Interviewer: The target is a DNA alkylation repair enzyme from Lactobacillaceae.

Target sequence: MNEINTQEIFDQVKAAFEKEADLVKAPLMSKYLRNQFAFYGIQSQARKAYYKEELKILKKAPLDWELVDLAWSDGHREFQYFACDYLRAKGIELSDLAKIKKLIVAKSWWDTIDSLIKPIGMLSTQIDLSNEMLAWSKDDNFWVRRAAIEHQLTLKDQTKPDLLSQIIINNLGSQEFFINKAIGWALRDYSKINPDWVSQFIETHPELSPLSKREASKYL

Starting minibinder: ETKYLNLFNLNDFDKLLDLLHDHDDDDDDDDGNLTPDFKKTDKGEYVVITVKEDGVTYIYTFRLDDN

Designer: All structures and binding outcomes here are computed, not measured.

Interviewer: What does Asp22→Gln/Glu45→Tyr do to the binder?

Designer: It scores below the starting design. Asp22, in helix 1, forms salt bridges with the target's Arg188 and Lys218 and a hydrogen bond with its Tyr219, whereas Gln only grazes them. On strand 3, Tyr45 still rests against target Leu28 but gives up the salt bridge to Lys31. Removing two acids that face positive charges probably explains the drop.

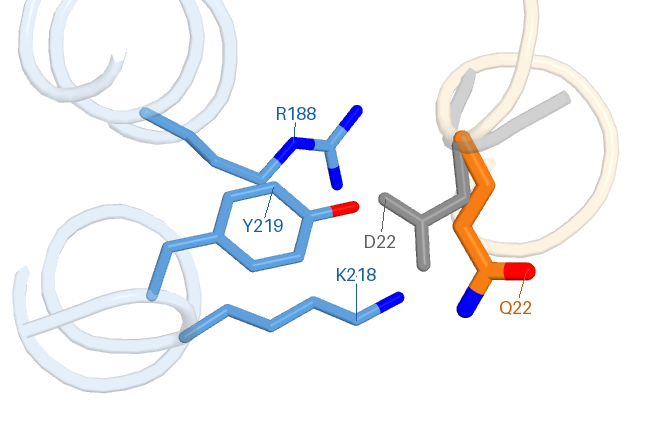
Asp22→Gln beside target Arg188, Lys218 and Tyr219, with the old side chain gray, the new one orange and target residues blue. In every panel, a dashed line is a polar contact in that particular model; the discussion ignores those that don't recur across predictions.

Interviewer: And Asp27→Asn/Phe38→Tyr?

Designer: The calculation disfavors it. The loop residue Asp27 pairs with target Lys156, and neutral Asn finds no lasting partner. On strand 2, Tyr38 keeps phenylalanine's packing against target Leu28, Met29, Tyr32 and Gln43, but loses a backbone hydrogen bond to Lys25. Either swap could be responsible.

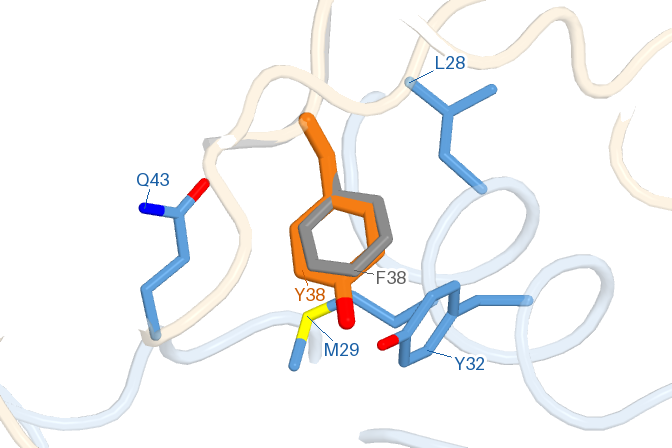
Phe38→Tyr with target Leu28, Met29, Tyr32 and Gln43.

Interviewer: What about Asp27→Arg/Phe38→Met?

Designer: This is expected to reduce affinity. Arg27 cannot pair with the target's Lys156, and Met38 reaches its Leu28, Met29 and Tyr32 but not Gln43. A flexible chain may fill this patch less well than a ring.

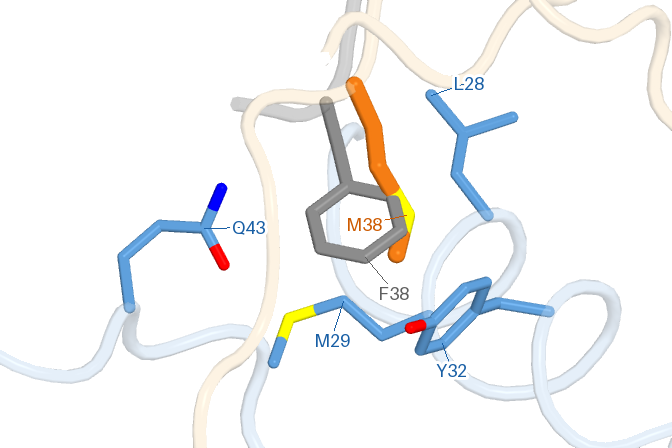
Phe38→Met with target Leu28, Met29, Tyr32 and Gln43.

Interviewer: How does Asp30→Trp/Lys39→Phe fare?

Designer: It scores below the start. In the loop, Asp30 only skims target Lys48 and Arg88, while Trp settles against Ser115. Position 39 on strand 2 hardly reaches the target either way. Nearby, binder Asp37 loses its salt bridge to target Lys25, and binder Lys40 leaves target Val24, so the cost may be indirect.

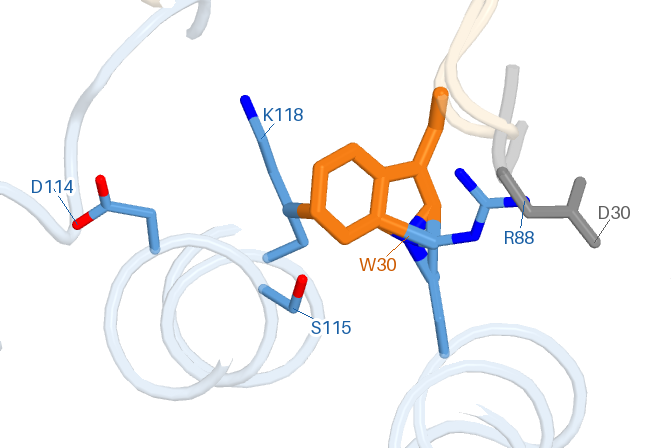
Asp30→Trp near target Arg88, Asp114, Ser115 and Lys118, with the old binder laid onto the new pose.

Interviewer: What happens with Asn11→Glu/Pro36→Lys?

Designer: The calculation favors it, and it becomes the current lead. Position 11 in helix 1 has no stable target contact before or after. On strand 2, Pro36 merely brushes target Tyr32 and Gln43, whereas Lys36 makes a backbone hydrogen bond to Gln43. Replacing proline frees a backbone NH and relaxes the chain, which may help, though neither swap appears alone.

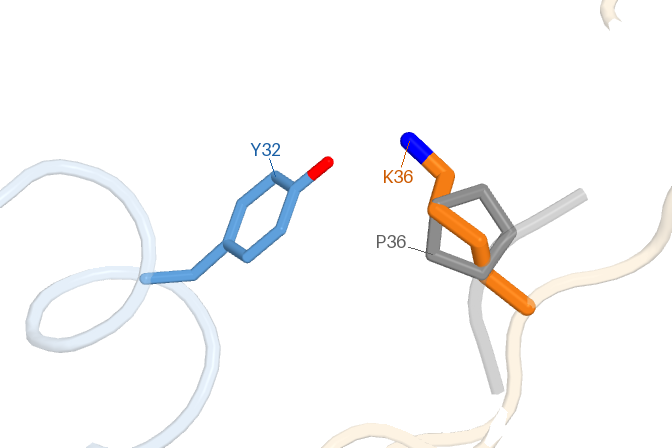
Pro36→Lys beside target Tyr32.

Interviewer: And Leu20→Phe/Phe38→Leu on that lead?

Designer: Affinity is expected to fall. In helix 1, Leu20 lies against target Trp110, and Phe adds contact with Tyr32. Leu38, however, loses both the packing and the backbone hydrogen bond to target Gln43. The smaller side chain may underfill its site, or the ring at 20 may fit awkwardly.

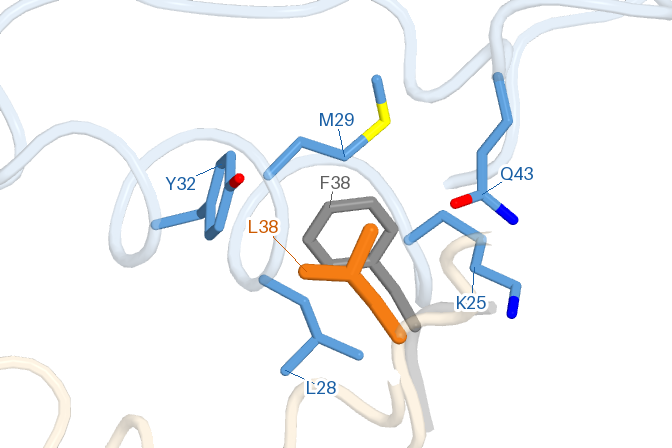
Phe38→Leu with target Lys25, Leu28, Met29, Tyr32 and Gln43.

Interviewer: What about Leu16→Ala/Leu20→Met, both in helix 1?

Designer: That variant scores below the current lead. Leu16 covers target Tyr32, which Ala is too short to reach. Met20 touches both Trp110 and Tyr32 on the target, but apparently does not make up for the missing leucines.

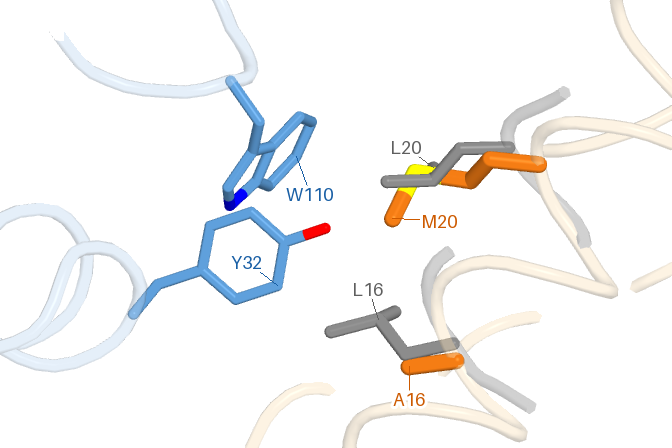
Leu16→Ala/Leu20→Met with target Tyr32 and Trp110.

Interviewer: How does Phe8→Tyr/His21→Arg do?

Designer: It is expected to enhance affinity and becomes the current lead. In the loop before helix 1, Phe8 has no settled contact, while Tyr8 leans on target Arg34. Binder Leu7 also gains packing on target Tyr32 and a backbone hydrogen bond to Arg34. In the helix, Arg21 keeps histidine's contacts with target Leu153 and Trp185 and turns a hydrogen bond to Asp189 into a salt bridge, despite the positive Arg188 nearby. Both swaps could contribute, and the gain comes even as binder Phe38 loses its backbone hydrogen bonds to the target.

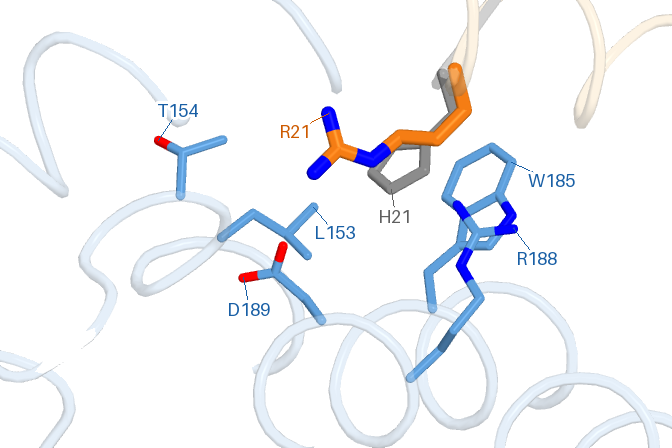
His21→Arg among target Leu153, Thr154, Trp185, Arg188 and Asp189.

Interviewer: And Leu10→Glu/Asp14→Ser, in helix 1?

Designer: It scores about level with the current lead, which stays. Glu10 lies on target Phe177 as Leu did, presumably through its methylene groups. Ser14 trades a salt bridge to target Lys181 for a hydrogen bond, but also removes a negative charge near Glu215. Those effects may cancel.

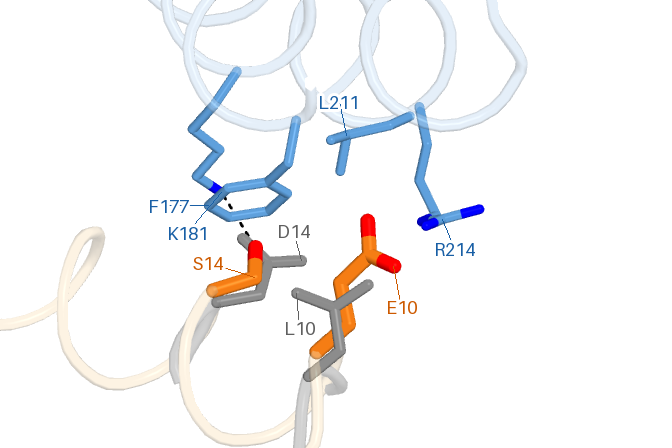
Leu10→Glu/Asp14→Ser with target Phe177, Lys181, Leu211 and Arg214.

Interviewer: What about Leu10→Glu/Asp30→Val?

Designer: Expected affinity is essentially unchanged. Glu10 again preserves the contact with target Phe177. Asp30 only grazes target Gln45, so little seems lost when Val makes no regular contact.

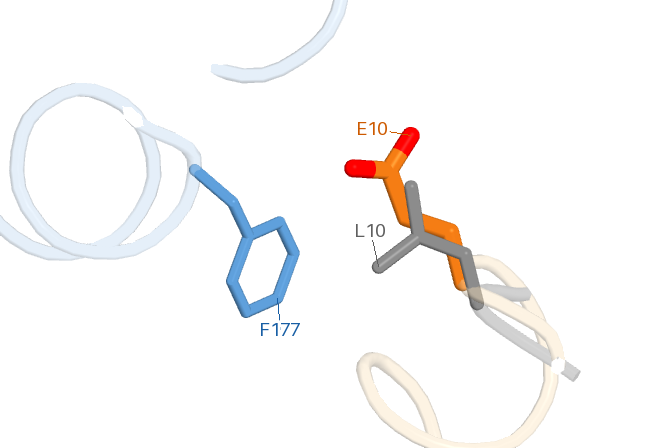
Leu10→Glu against target Phe177.

Interviewer: And Lys39→Asn/Glu45→Asp?

Designer: The calculation has no real preference. Position 39 remains on the fringe of target Leu28. The shorter Asp45 stops packing against target Lys31 but keeps the salt bridge, and binder Asp65 adds another. Charge may matter more than length here.

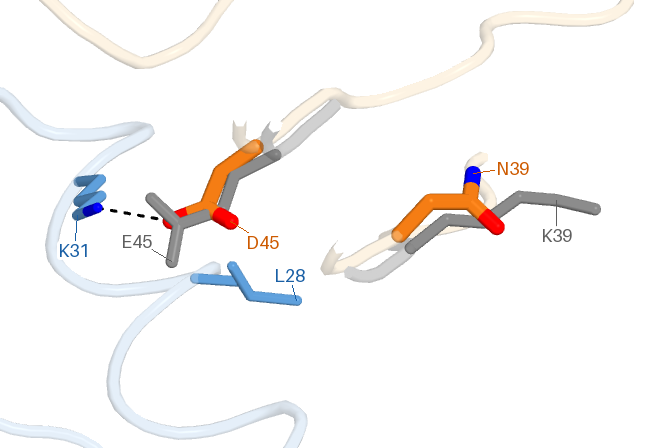
Lys39→Asn/Glu45→Asp with target Leu28 and Lys31.

Interviewer: What does Asp14→Ser/Asp26→Ile do?

Designer: It scores about the same as the current lead. Ser14 again hydrogen-bonds to target Lys181. In the loop, Ile26 loses aspartate's backbone hydrogen bond to target Arg88, and binder Arg21 loses its salt bridge to target Asp189. Neither link appears essential.

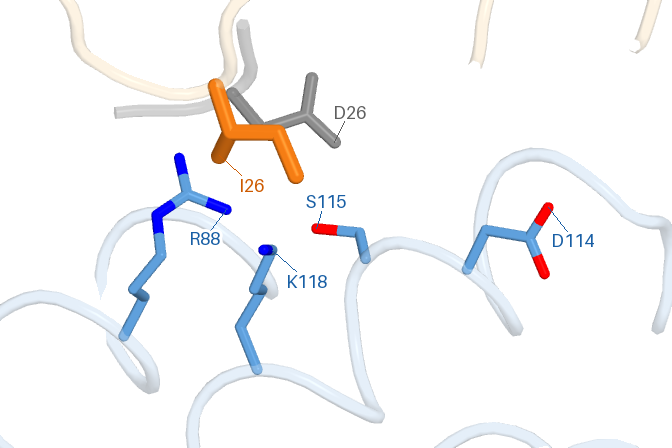
Asp26→Ile near target Arg88, Asp114, Ser115 and Lys118.

Interviewer: And Asp14→Glu/Asp30→Ser?

Designer: Little change in affinity is expected. The longer Glu14 bridges to target Arg214 as well as Lys181, but still sits near the negative Glu215, which may limit the benefit. Ser30 loses only a glancing contact.

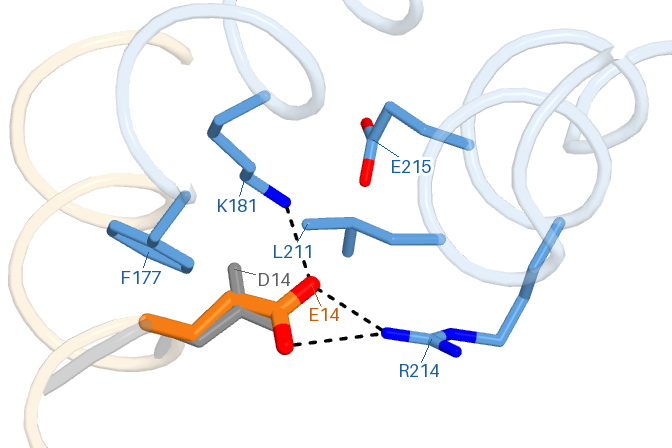
Asp14→Glu with target Phe177, Lys181, Leu211, Arg214 and Glu215.

Interviewer: What about Phe13→Tyr/Leu17→Lys, in helix 1?

Designer: It scores far below the current lead. Tyr13 keeps phenylalanine's contacts with target Trp110, Phe177 and Phe178, adding a hydrogen bond to Trp110. Leu17 nestles among target Trp110, Phe177 and Trp185; Lys loses the last two and pairs with Asp114, close to the positive Arg146. Binder Asp18 and Arg21 also lose contacts. Putting a charge into this aromatic site is the likelier cause, though the new hydroxyl may contribute.

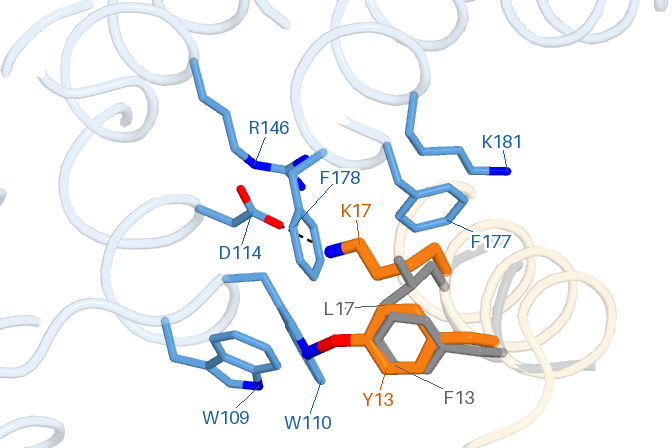
Phe13→Tyr/Leu17→Lys among target Trp109, Trp110, Asp114, Arg146, Phe177, Phe178 and Lys181.

Interviewer: And Phe13→Pro/Phe38→Met?

Designer: The calculation strongly disfavors it. Pro13 keeps only target Phe177, losing Trp110 and Phe178, and proline can distort a helix. Met38 no longer packs against target Gln43, though its backbone bonds to it. Two aromatic anchors go at once, which plausibly explains the size of the drop.

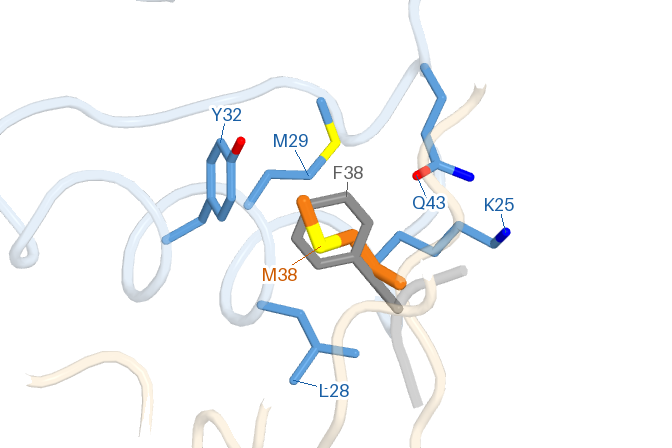
Phe38→Met with target Lys25, Leu28, Met29, Tyr32 and Gln43.

Interviewer: How does Asp14→Glu/Arg21→Glu fare?

Designer: It scores roughly even with the current lead. Glu21 leaves target Leu153 and Asp189 but stays on Trp185 and forms salt bridges with Lys181 and Arg188. Glu14 pairs with target Arg214 in place of Lys181. This patch carries both charges, so a reversed charge can apparently find new partners.

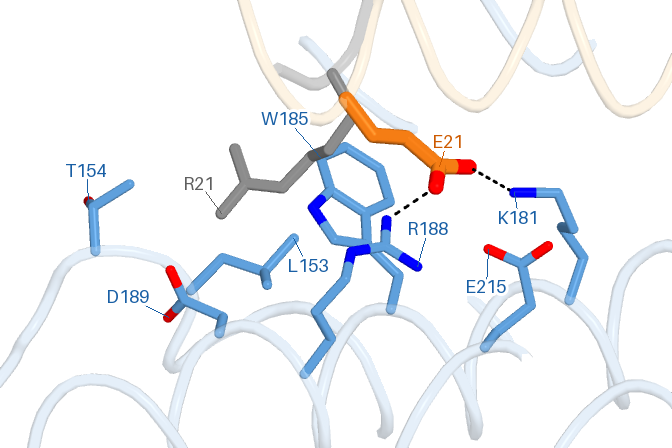
Arg21→Glu among target Leu153, Thr154, Lys181, Trp185, Arg188, Asp189 and Glu215.

Interviewer: And Asp18→Gln/Phe38→Glu?

Designer: This is expected to reduce affinity sharply. The variant has no reliable predicted placement, so its contacts cannot be read. In the current lead, Asp18 in helix 1 pairs with target Lys181 and hydrogen-bonds to Trp185, while Phe38 covers a largely nonpolar patch. Neutralizing the first and charging the second could each do harm.

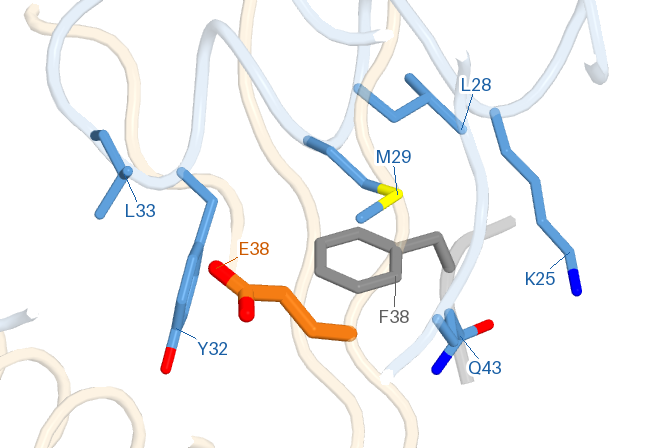
Phe38→Glu near target Lys25, Leu28, Met29, Tyr32, Leu33 and Gln43, with the variant laid onto the earlier design's pose.

Interviewer: Which design comes out best overall?

Designer: The one carrying Phe8→Tyr/Asn11→Glu/His21→Arg/Pro36→Lys. It scores above the start, and its interface is predicted with confidence.

Final sequence: ETKYLNLYNLEDFDKLLDLLRDHDDDDDDDDGNLTKDFKKTDKGEYVVITVKEDGVTYIYTFRLDDN

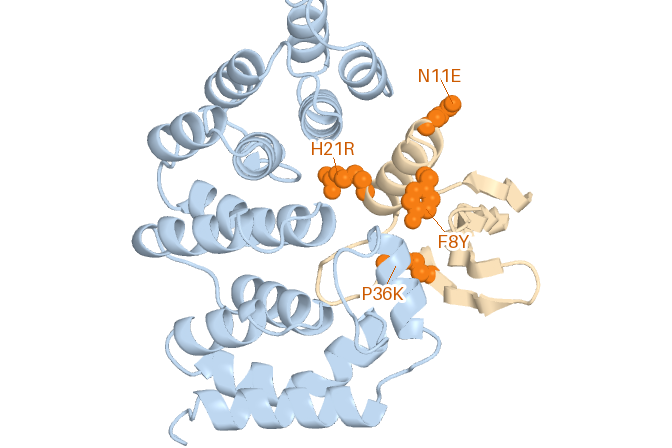
The final complex, with the target pale blue, the binder pale orange and side chains that differ from the start as orange spheres.

Interviewer: What does this target want from a binder?

Designer: The predictions favor two nonpolar anchors, though swaps always come in pairs, so each position's role is inferred. One is the helix face of binder Phe13, Leu17 and Leu20, against target Trp110, Phe177, Phe178 and Trp185. The other is binder Phe38 on target Leu28, Met29 and Tyr32, with binder Leu7, Leu16, Val47 and Leu64 also covering that tyrosine.

Around them, the predictions favor keeping binder acids at 18, 22 and 45, facing target Lys181, Arg188 and Lys218, and Lys31 respectively. Tyr8 with Arg21, and Glu11 with Lys36, are favored as pairs. Position 21 can take either charge while touching target Trp185, and positions 10, 14 and 26 tolerate the swaps tried.

The calculations argue against charge at 17 or 38, proline at 13 and trimming Leu16. Every variant that replaces Phe38 scores lower, even with tyrosine.